Reshaping a nanobody against a Treponema isoprenyl transferase

The starting design is a nanobody that rests all three of its binding loops, the CDRs, against a patch of helices and loops on the isoprenyl transferase of Treponema denticola. Nothing here is measured: every structure and every effect on binding is a computed prediction.

Target sequence: MSDELKHIAIVMDGNGRWAKKRGLPRSMGHKEGLNTVKRITKAVSDLGIPYITLYIFSTENWKRTEAEVGFLMGLIKQHLKAELKFYADNNIRIEHIGNLSGLPQDIQDEINSVRDKTSAYTGTAIVLGINYGAHDEILRAIKKLNSDELASINEESFSLKLDTGKIPPVDLLIRTGGEKRLSNFLLWQSAYAELYFTDTLWPDWTVENLYEAIEDYKKRNRRYGNA

Starting nanobody: EVQLVESGGGLVQAGGSLRLFCAASGFTVSMANVAWLRQAPGKRREWVATITFLGSTYYADSVKDRFTISRDNAKNTVSLQMNSLKPEDTAIYFCARVRGHRDIRSVSAVIYWGQGTQVTVSS

Numbering runs sequentially along each chain, not by an antibody scheme. In CDR1, Met31 nestles against the target's Leu47, Tyr211, Ile214 and Glu215. In CDR2, Phe53 meets target Leu5, Leu47, Ile49 and Ile214, while Leu54 lies against target Glu4, Leu5 and Lys218. CDR3 adds a backbone hydrogen bond from Gly100 to target Gly48. Each mutant is built from and compared with the incumbent, the best design so far.

What does M31Y do in CDR1?

Prediction: binding stays about the same. Of methionine's target partners, tyrosine keeps only Tyr211. Hydrogen bonds rearrange elsewhere, and new ones from binder Ser56 and Arg99 may offset the lost packing. Met31 stays.

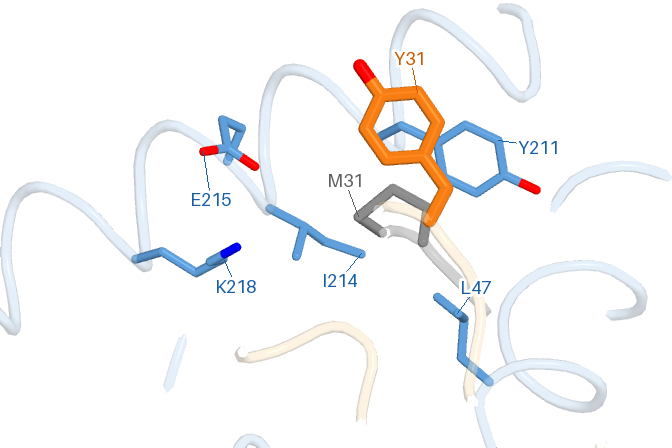
M31Y, with the old side chain gray, the new one orange, and target residues including Leu47, Tyr211 and Ile214 blue. Dashes in these pictures mark polar contacts in a single prediction; the discussion ignores those that don't recur across predictions.

How does A109G in CDR3 fare?

Prediction: there is no appreciable change in binding. Neither alanine nor glycine touches the target steadily, and contacts elsewhere are traded without net benefit. The incumbent stands.

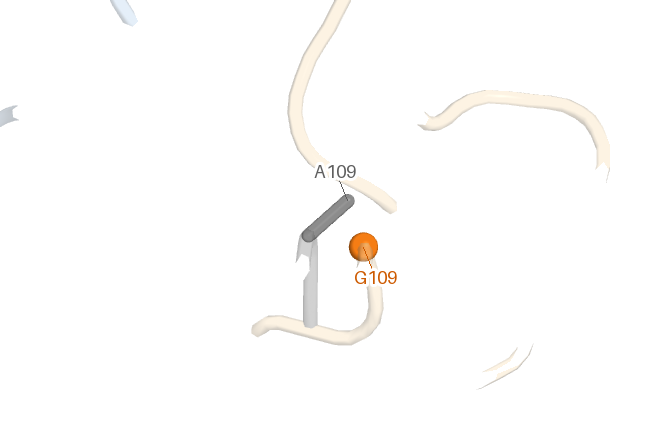
A109G, with no target residue close enough to be drawn.

What happens with M31L?

Prediction: this replacement is expected to weaken binding greatly. The mutant cannot be placed reliably on the target, so there are no new contacts to compare. Branched leucine may fit poorly where slender, flexible methionine lies, and it is dropped.

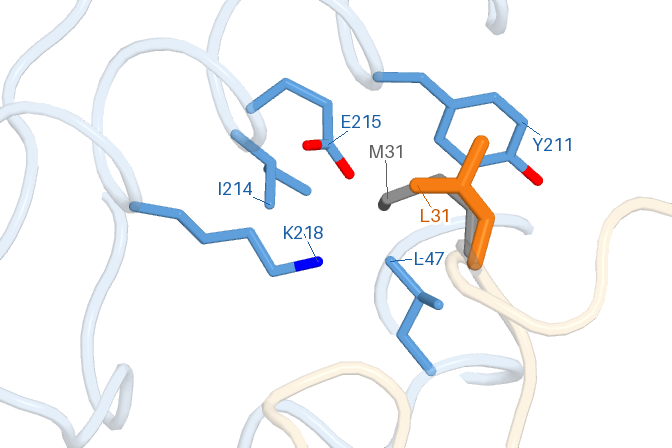
M31L beside target Leu47, Tyr211, Ile214 and Glu215.

What does L54Q do in CDR2?

Prediction: glutamine is expected to strengthen binding. It gives up leucine's contact with target Lys218, stays against Glu4 and Leu5, and adds a hydrogen bond to the Leu5 backbone. An amide plausibly suits this partly polar site, though binder His101 also gains contacts with target Ser45 and Asn90. This mutant becomes the incumbent.

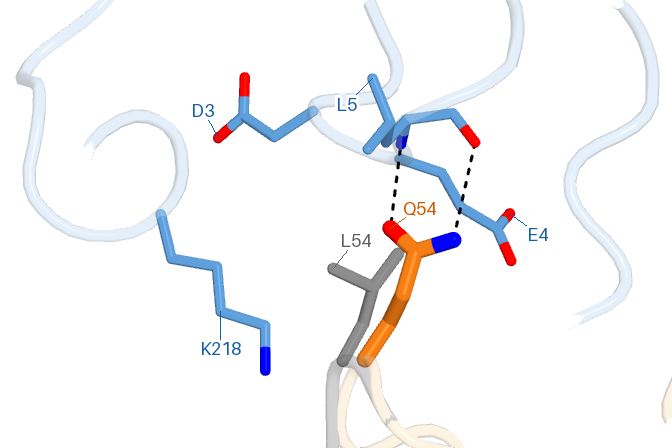
L54Q beside target Asp3, Glu4, Leu5 and Lys218.

What comes of combining M31L, Q54Y and G100T?

Prediction: together they are expected to diminish binding sharply. The incumbent uses all three positions, with Met31 packing, Gln54 bonding to target Leu5, and Gly100 now bonding to the backbone of target Asp46. No trustworthy arrangement emerges for the mutant, so the damage cannot be apportioned. None is kept.

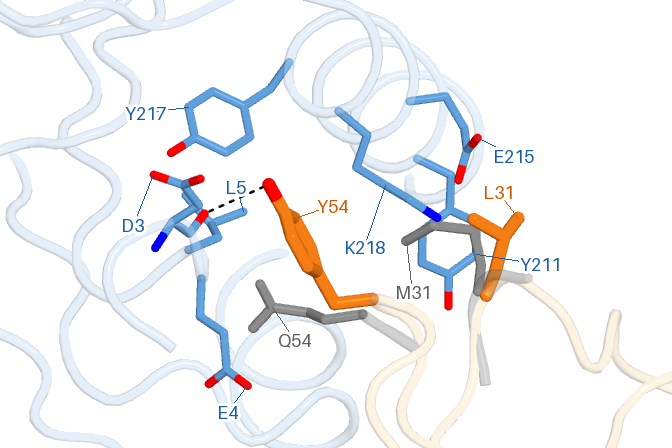
Q54Y and M31L with target residues including Glu4, Leu5, Tyr211 and Glu215.

And M31L alone, now alongside Gln54?

Prediction: leucine is again expected to weaken binding. It reaches target Tyr211 and Glu215 but misses Leu47 and Ile214, suggesting poorer coverage of the hydrophobic patch. A new salt bridge between binder Arg99 and target Asp46 apparently fails to compensate, and the incumbent holds.

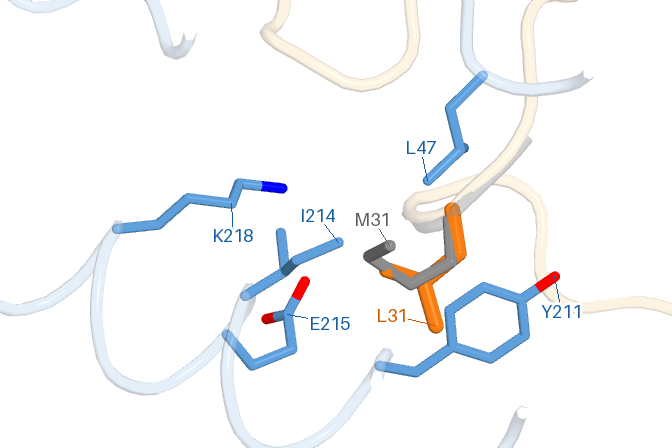
M31L near target Leu47, Tyr211, Ile214 and Glu215.

How do Q54N, G100S and R102S perform together?

Prediction: the trio is expected to diminish binding. The nanobody shifts, and Asn54, one carbon shorter than glutamine, only grazes target Leu5 and its neighbours, without the hydrogen bond. Binder Ser100 loses the bond to target Asp46, and Ser102 loses a faint contact with target Asp89. Any of these could contribute, and all are discarded.

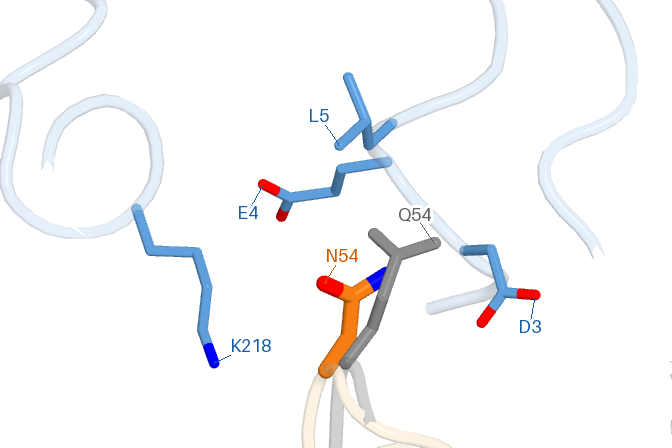
Q54N beside target Asp3, Glu4, Leu5 and Lys218.

What is the effect of H101N in CDR3?

Prediction: asparagine is expected to boost binding. Like histidine, it lies against target Asn90 and hydrogen-bonds to that residue's backbone and to Asn91. At target Ser45, a side-chain hydrogen bond replaces packing and a backbone bond, while binder Arg102 gains a bond to the backbone of target Asp89. The compact amide may fit this polar site more comfortably. H101N joins L54Q in the incumbent.

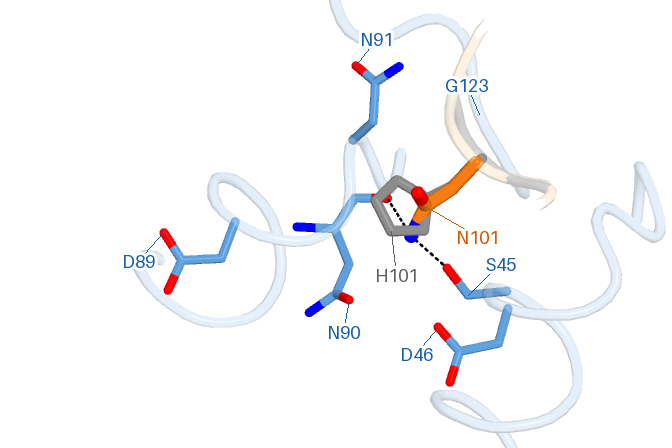
H101N among target residues including Ser45, Asp89, Asn90 and Asn91.

What about S56N, R99K and I111M?

Prediction: binding is essentially unchanged. Binder Asn56 brushes target Glu4, as serine does. In CDR3, Arg99 sits near the like-charged target Lys42, whereas Lys99 skims target Asp46, as does the new Met111. Such marginal contacts probably count for little, and the set is not adopted.

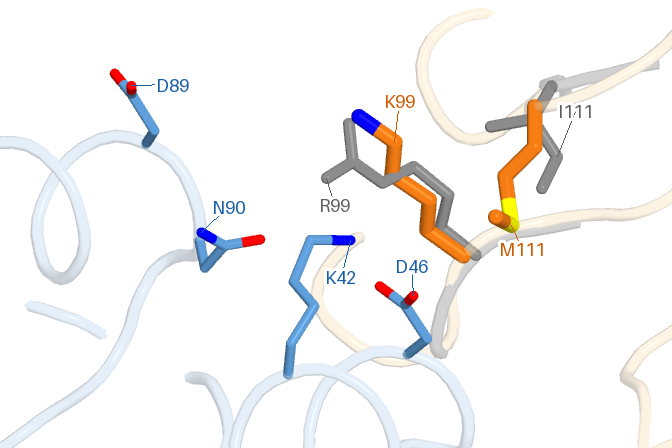
R99K and I111M with target Lys42, Asp46, Asp89 and Asn90.

How does M31V compare?

Prediction: valine is expected to weaken binding. It retains target Tyr211 and Glu215 but loses Leu47 and Ile214, and binder Ser30 loses its hydrogen bond to target Glu215. The short, branched side chain may fill the space less well, so methionine remains.

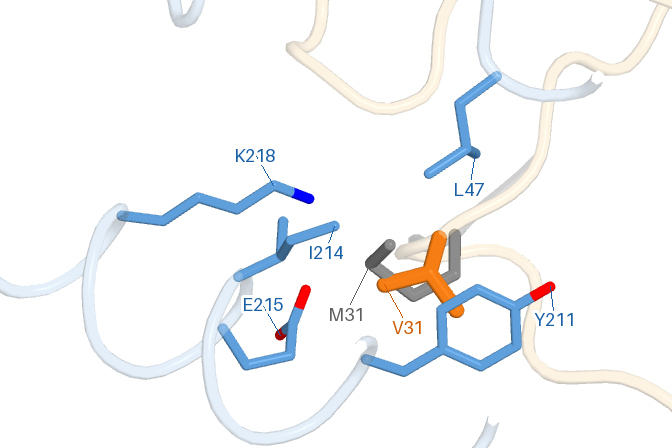
M31V beside target Leu47, Tyr211, Ile214 and Glu215.

What follows from T28S, T57I and I111M, one in each CDR?

Prediction: this combination is expected to strengthen binding. Binder positions 28 and 57 make no steady target contact before or after, and Met111 adds only a glancing one with target Asp46. An unfavorable approach between framework Arg71 and target Lys218, both positive, disappears, but the contacts do not clearly explain the gain. All three enter the incumbent.

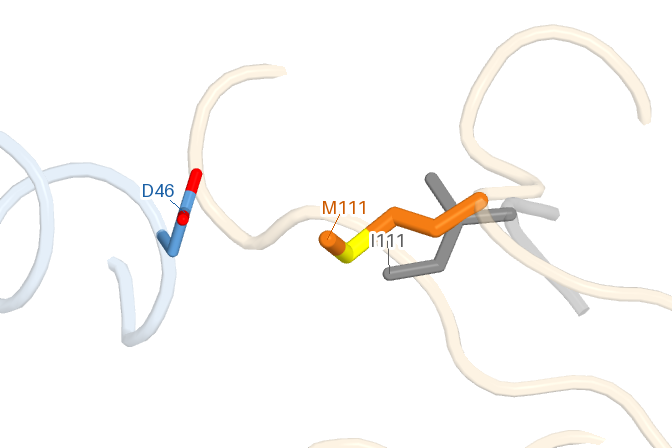
I111M beside target Asp46.

What do M31V, T52N and N101G do together?

Prediction: they are expected to diminish binding. This time valine keeps methionine's target partners, and binder position 52 has no steady contact either way. Gly101, however, gives up the bonds to target Ser45, Asn90 and Asn91 for a light touch on Gly48. That loss is a plausible cause, although it is not isolated, and binder Arg71 also nears target Lys218 again. The incumbent stays.

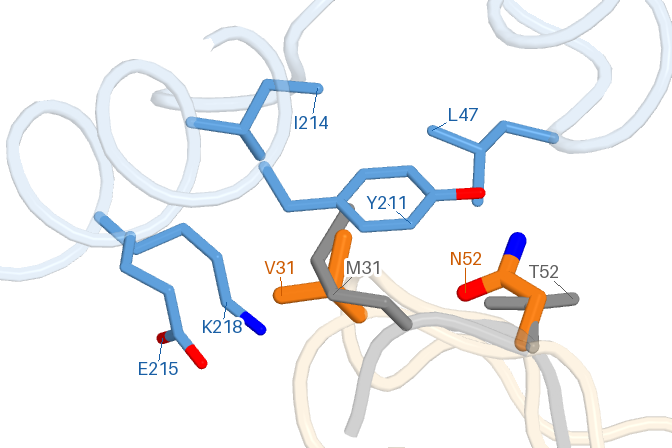
M31V and T52N with target Leu47, Tyr211, Ile214 and Glu215.

What does G100H bring?

Prediction: binding remains about level. Histidine preserves glycine's backbone bond to target Asp46 and adds contact with Gly48. Binder Asn33 gains a bond to target Asp46, while binder Ser56 loses one to target Glu4. The changes may cancel, and glycine is retained.

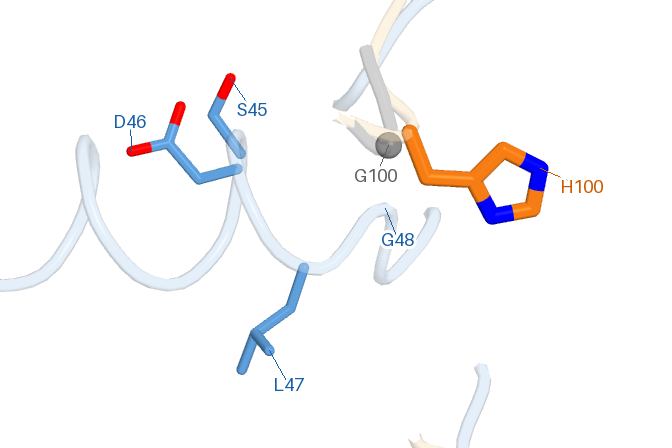
G100H beside target Ser45, Asp46, Leu47 and Gly48.

How does R102T turn out?

Prediction: binding hardly changes. Threonine loses arginine's bond to the backbone of target Asp89 and merely brushes Asn91, while binder Asn33 and Met111 gain contacts with target Asp46. The arginine's bond seems dispensable, but the replacement is not carried forward.

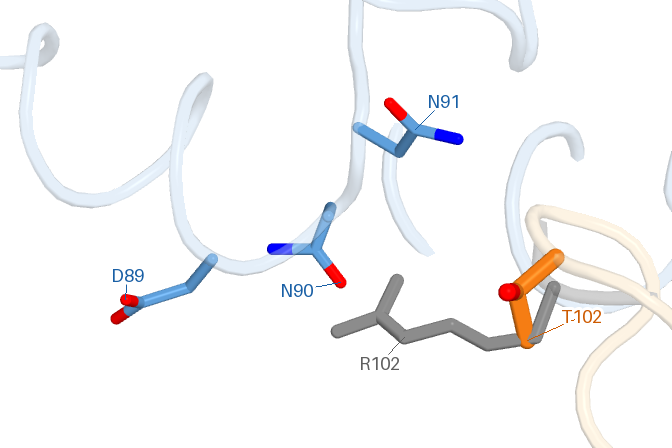
R102T beside target Asp89, Asn90 and Asn91.

What does G100Y bring?

Prediction: tyrosine is expected to weaken binding severely. It keeps the backbone bond to target Asp46 and leans on Gly48, just as histidine does, so the contacts do not explain the drop. The larger ring may be harder to accommodate. Gly100 stays.

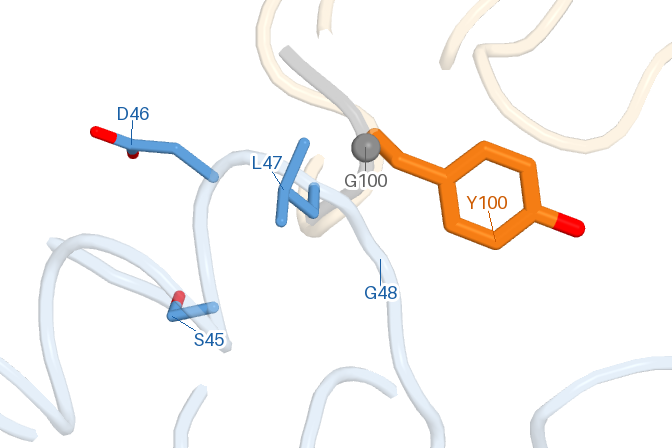
G100Y beside target Ser45, Asp46, Leu47 and Gly48.

The best design overall carries T28S, L54Q, T57I, H101N and I111M. Its interface is modelled with confidence, and the combination is predicted to boost binding greatly over the start.

Final nanobody: EVQLVESGGGLVQAGGSLRLFCAASGFSVSMANVAWLRQAPGKRREWVATITFQGSIYYADSVKDRFTISRDNAKNTVSLQMNSLKPEDTAIYFCARVRGNRDIRSVSAVMYWGQGTQVTVSS

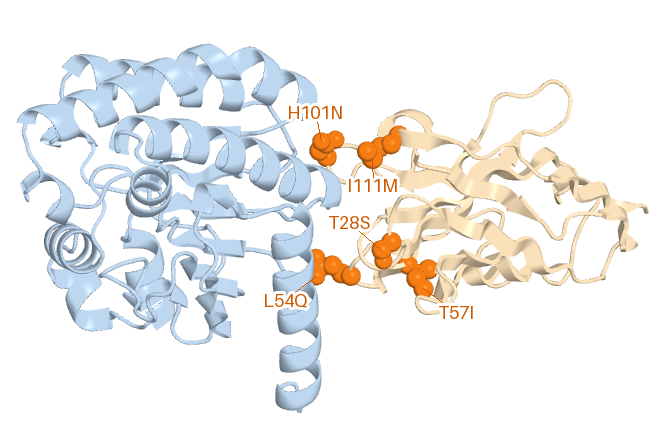
The final complex, with the target pale blue, the binder pale orange, and side chains that differ from the start as orange spheres.

The predictions favor a hydrophobic center flanked by hydrogen bonds. Binder Met31 covers target Leu47, Tyr211 and Ile214, beside the unvaried Phe53 against target Leu47 and Ile49. On the flanks they favor neutral amides: Gln54 to reach the backbone of target Leu5, and Asn101 to engage target Ser45, Asn90 and Asn91. Binder position 100 bonds through its backbone and does equally well with glycine or histidine, while Ser28, Ile57 and Met111 are supported only as a group. The predictions argue against leucine or valine at binder position 31, against tyrosine at 100 and, more tentatively, against shortening Gln54 or stripping the side chain from Asn101.